# A nanobody against the strands and loops of a YcfA family protein

A phenylalanine lay on one strand of the target, a YcfA family protein from the Patescibacteria group, with a proline, lysines and a histidine further along the chain. The binder was a nanobody of 122 residues, numbered here sequentially along its chain, as is the target. All structures and outcomes below are a structural model's predictions, plausible but untested by experiment.

Target sequence: MPKLTQLKPREIEKILSNNGFVVNVSKSSHKQYFNPKTKAHTTVSFHSKAIPVGTLRSIIRQSQLNSDLFRR

Starting nanobody: QVQLQESGGGLVQAGGSLRLSCAASGSIENIILMGWYRQAPGKEREFVATITRNGNTLYADSVKGRFTISRDNAKNTVYLQMNSLKPEDTAVYYCAVFPLLGRSRGSYKEYWGQGTQVTVSS

Modelled complex:
């Protein structure tokens, strides 16, 4: 199984959007995502060109999604 | 602090249409997500549709293509246009708002209406 690696913010956004999350764009540098079915929420910073694995693990946990969705 | 007033429910024959409305009032300045959920007899409450302030929508698979959610930000009102109704759409429909906070203390608030009955006869 491939290891979890850092991802770009737009890659994370696409995965979240494809898996039931709706974006809130009220803050330009940080986007808040909410899943209305599960009520999970998480935030992705668009300041960084890449999201480190540690932060990505927190996003995955908060999203309640399977981590395999975030592996290449 | 948020009051939700639903309307538009009723009895309709299969294939028919209904339009639900839900007006939000009170402390409404930070309402970003508005949506509809439903609960059929003997089942748990389930997601139907949501819409953000920016117009992004999400639908349950069971209603996609038949239901349309919209909102009027000036009136803080959300609508659910329900077309091609089926008996399995029979449920109490609840309006919900989920103010996402600007001061992240982990607080998350849910406000729900009393519900409006939709009954679809065969």

The starting design could not be placed on the target with confidence. Each step mutated the running best and was compared with it.

## The aromatic patch and the strand edge

The first step combined binder mutations R53->Q in CDR2 with F98->Y and Y108->L in CDR3, and left a stronger predicted binder. A defined pose emerged. Q53 made a backbone hydrogen bond to target N24, Y98 lay against target K39, and L108 covered target F34 and H41, rings well suited to a nonpolar partner. No single mutation could be credited, and all three entered the running best.

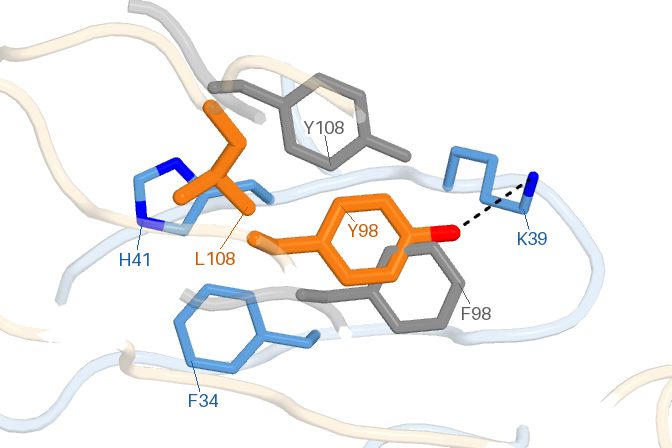
Binder Y108->L and F98->Y beside target F34, K39 and H41, with old side chains gray, new ones orange and target residues blue. Only one of the repeated predictions is pictured each time, with dashes for its possible hydrogen bonds; a bond that most other predictions lack is treated as absent in the text.

Next came N54->V and T57->V in CDR2, with G106->L in CDR3. Predicted affinity worsened, and the set was dropped. Binder N54 had hydrogen bonded to target N24 and V25, while T57 and G106 had only grazed target V22 and H41. The variant had no reliable pose. Valine's side chain cannot hydrogen bond, which may have mattered, but the three effects were inseparable.

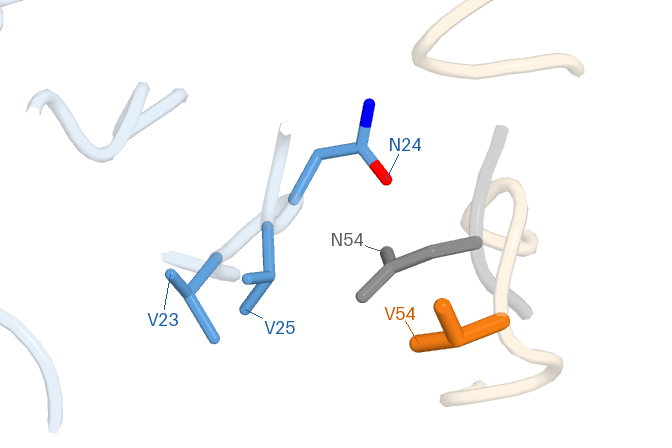
Binder N54->V near target V23, N24 and V25.

## CDR3 at the rim and the target lysine

The S104->N variant was thought to be about as able to bind as the running best, and was not kept. The binder's serine had brushed target T43, and the asparagine brushed target Q62 instead. Exchanging small polar residues so far out on the rim apparently mattered little.

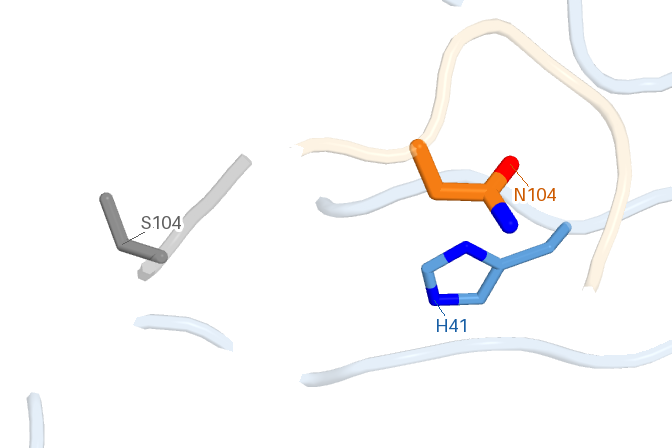
Binder S104->N near target H41, with the old binder laid onto the new pose.

There was reason to expect that E110->R made binding much weaker. Binder E110 had formed a salt bridge with target K39, and with arginine the pose became uncertain. The reversal probably set one positive charge against another. Glutamate stayed.

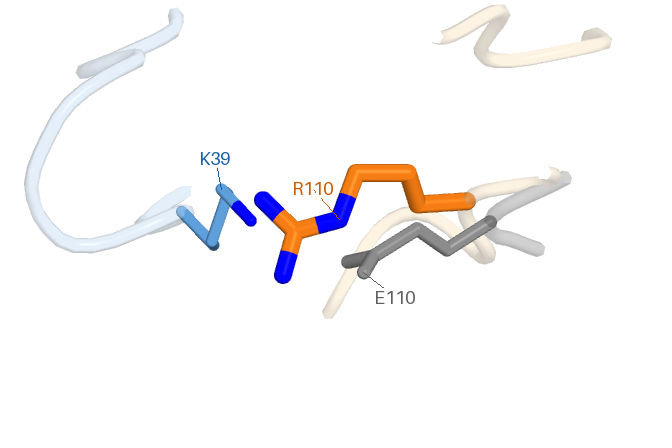
Binder E110->R near target K39, with the variant laid onto the earlier design's pose.

## CDR2 along the target backbone

N56->T, in CDR2, left a weaker predicted binder and was discarded. Binder N56 had hydrogen bonded to the backbone of target V23, whereas the variant found no dependable placement. Threonine is also polar, but its shorter, branched side chain may have lacked the reach for that bond.

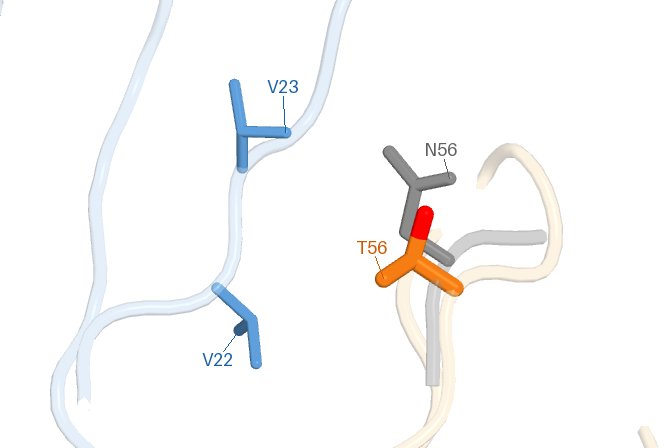
Binder N56->T near target V22 and V23.

The following step joined Q53->R, N54->S and G106->P. Modelled affinity fell, and the running best stood. Binder Q53 and N54 had held target N24 and V25, and G106 had skimmed target H41, but no trustworthy pose remained. Proline restricts a backbone that glycine leaves flexible, so it might have distorted CDR3, though this step could not single it out.

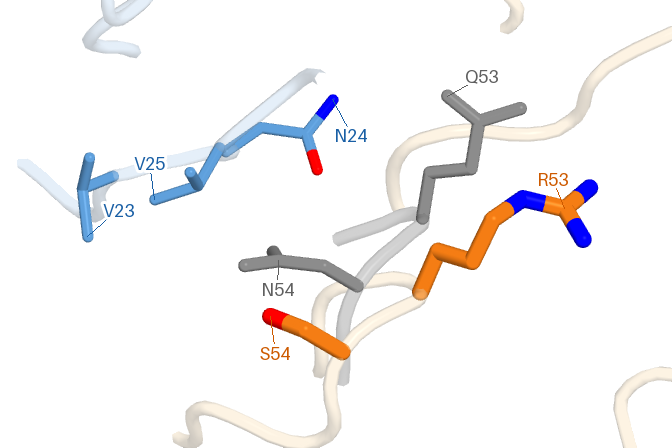
Binder N54->S and Q53->R near target V23, N24 and V25.

The variant with L58->I in CDR2, Y98->F and S104->N was thought less able to bind, and was set aside. I58 still rested on target P36, position 98 shifted from target K39 to F34, and N104 had no lasting partner. Binder L100 gained target Q32, but framework Y37 lost K39, and binder T52 and Q53 lost their hold on N24. These scattered changes suggested a shift in the whole binder's seating.

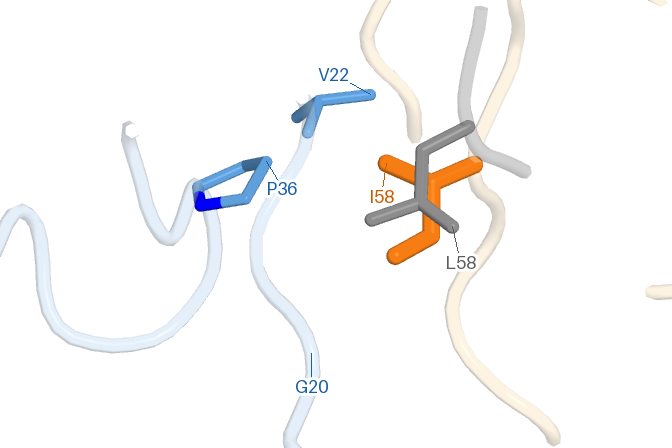
Binder L58->I near target G20, V22 and P36.

There was reason to expect that N54->S alone made binding much stronger. Serine kept the asparagine's contacts with target N24 and V25 and added a further hydrogen bond to N24. Binder T52 now hydrogen bonded to the backbone of target V23, and both T52 and N56 nestled against that valine. The smaller polar side chain seemingly let CDR2 settle closer to the strand. S54 joined the running best, and its earlier setback could be attributed to the mutations accompanying it.

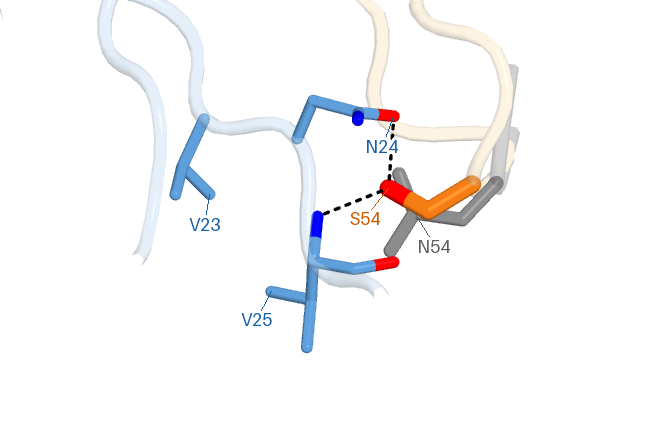
Binder N54->S beside target V23, N24 and V25.

S54->Y, Y98->E and L108->Y together left a much weaker predicted binder, and none was kept. The old residues had engaged target N24 and V25, K39, and F34 and H41, respectively. The variant could not be positioned reliably. A tyrosine could well have crowded the serine's niche, but both sides of the interface had changed at once.

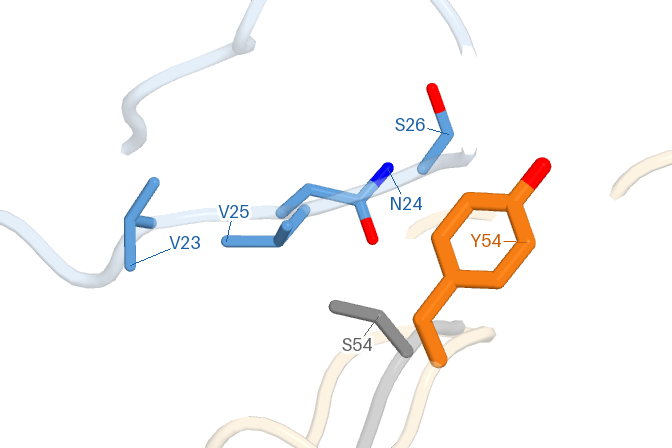
Binder S54->Y near target V23, N24, V25 and S26.

## Rings around the target phenylalanine

The next step was L33->W in CDR1, and computed affinity improved. Leucine had touched only target F34, while the broad indole spread across Q32, F34 and H41. Binder Y98 also gained contact with F34, as binder I32 lost it. A large flat ring appeared to cover this patch more fully, and W33 was carried forward.

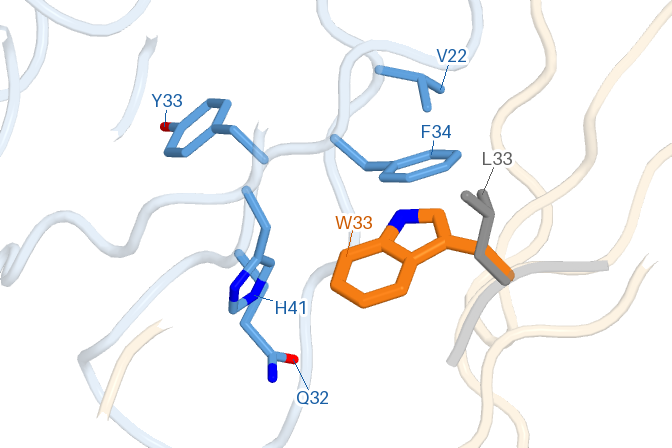
Binder L33->W beside target V22, Q32, Y33, F34 and H41.

The Y98->K variant was thought far less able to bind, and tyrosine was retained. The ring had lain against both target F34 and K39, but lysine kept only F34. Binder L108 also lost F34, and binder Y37 lost target P36. A flexible cation was probably a poor substitute for a ring, especially beside the target's own lysine.

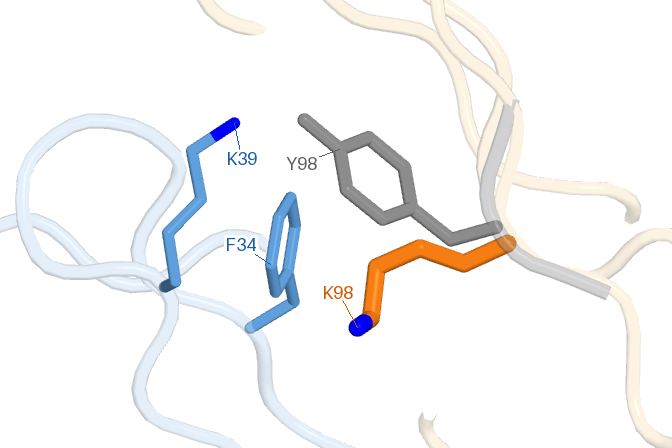
Binder Y98->K near target F34 and K39.

## The strand edge and the CDR3 loop

There was reason to expect that Q53->R alone made binding neither stronger nor weaker. Arginine preserved the bond to target N24, presumably because it ran through the binder's backbone. Binder W33 lost target H41 and binder Y37 lost P36, without evident cost. The running best kept glutamine.

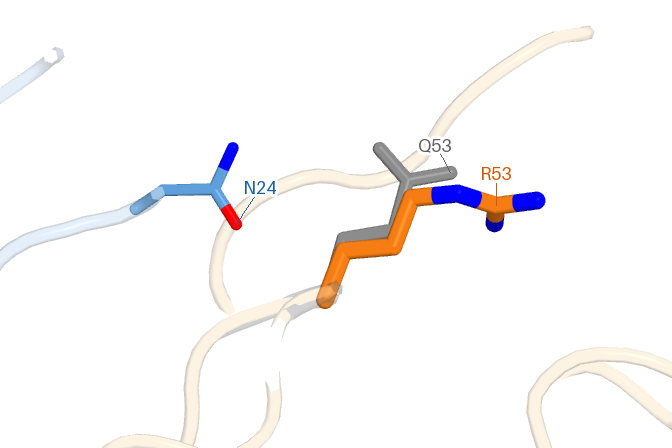
Binder Q53->R beside target N24.

Q53->R with L100->R and L101->P in CDR3 left an equally good predicted binder, and was not adopted. The backbone bond to target N24 persisted, and R100 only skirted target Q32, as leucine had. P101 reached target H41, where L101 had lacked any steady partner, and binder Y98 gained a hydrogen bond to target K39. These additions brought no net benefit.

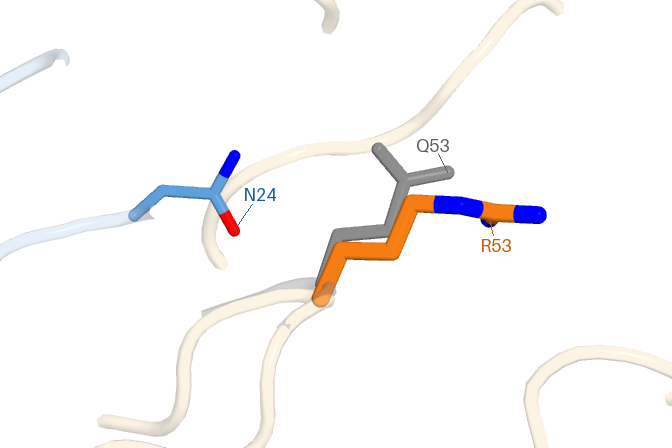
Binder Q53->R, from the combined step, beside target N24.

## The valine, the proline and the neighboring lysine

T50->I, in CDR2, came next. Predicted affinity was maintained, and threonine stayed. Isoleucine kept the contacts with target V22 and P36 and extended to F34, but binder T52 lost its packing and hydrogen bond with target V23. The gain and loss may have cancelled.

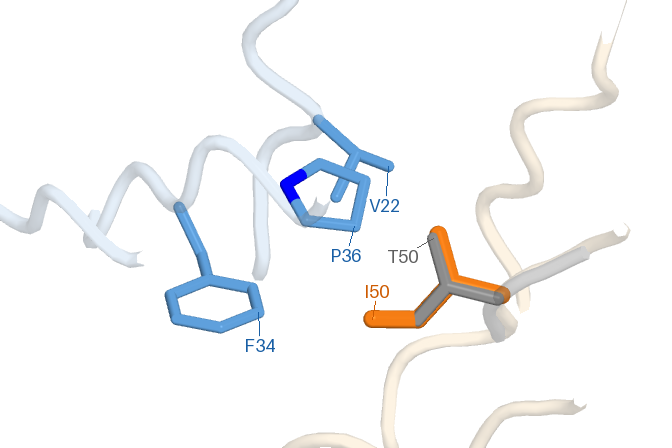
Binder T50->I beside target V22, F34 and P36.

The Y98->F variant was thought just as able to bind, and the running best was unchanged. Phenylalanine still lay against target F34 and K39, implying that the ring mattered more than the hydroxyl. The salt bridge from binder E110 to K39 disappeared without apparent penalty. The earlier harm from E110->R may therefore have owed more to the arginine than to the missing bridge.

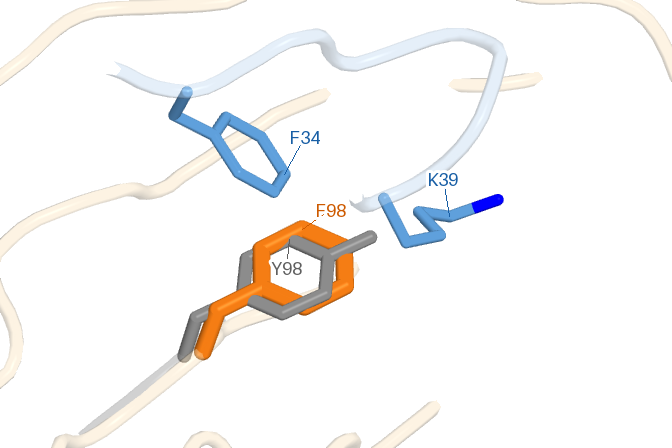
Binder Y98->F beside target F34 and K39.

There was reason to expect that Y98->R, L108->N and E110->Q together made binding weaker, and they were rejected. R98 kept target F34 but lost K39, N108 no longer held F34 or H41, and Q110 touched K39 without a charge to pair with it. Thinner nonpolar cover and a more positive surface were both plausible causes.

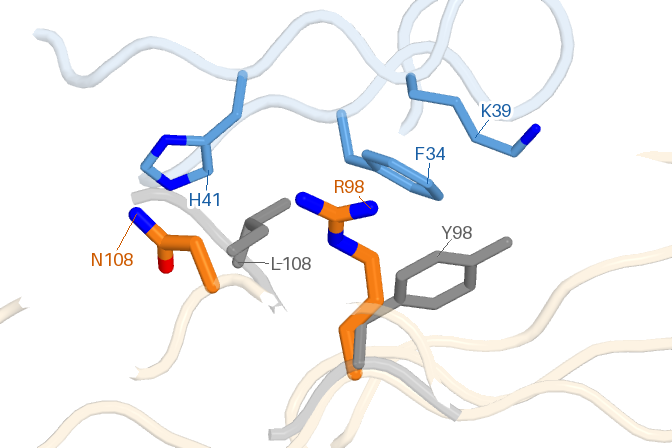
Binder Y98->R and L108->N near target F34, K39 and H41.

T50->S left a much weaker predicted binder and was not kept. Serine retained target P36 but lost V22, and a new hydrogen bond from binder Y98 to target K39 did not compensate. Threonine and isoleucine both branch close to the backbone, and the extra carbon probably filled space against V22 that serine left empty.

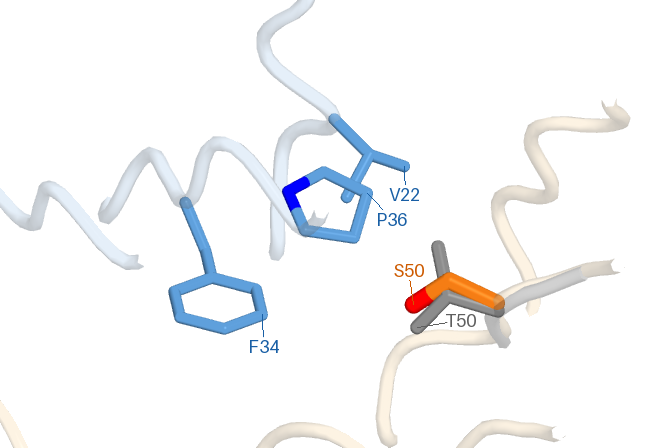
Binder T50->S near target V22, F34 and P36.

## The whole interface

The best design overall carried L33->W, R53->Q, N54->S, F98->Y and Y108->L. It had a confidently modelled interface and was predicted to bind far better than the start.

Final nanobody: QVQLQESGGGLVQAGGSLRLSCAASGSIENIIWMGWYRQAPGKEREFVATITQSGNTLYADSVKGRFTISRDNAKNTVYLQMNSLKPEDTAVYYCAVYPLLGRSRGSLKEYWGQGTQVTVSS

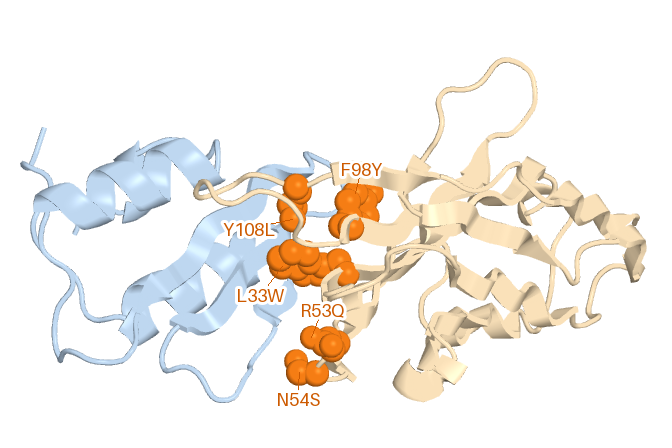
The final complex, with the target pale blue, the binder pale orange and side chains that differ from the start as orange spheres.

Along target V23 to V25, the predictions favored close hydrogen bonding from binder T52, a small polar serine at 54 and asparagine at 56. Position 53 bonded through its backbone and accepted glutamine or arginine. Against target V22 and P36, they favored threonine or isoleucine at binder 50, with L58 alongside and framework Y37 and F47 also covering the proline.

Over target F34 and H41, the predictions favored tryptophan at binder 33 and an aromatic ring at 98, with leucine at 108 supported only by combined steps. Glutamate at 110 suited target K39. The changes to avoid were positive charge at binder 98 or 110, serine at 50 and threonine at 56.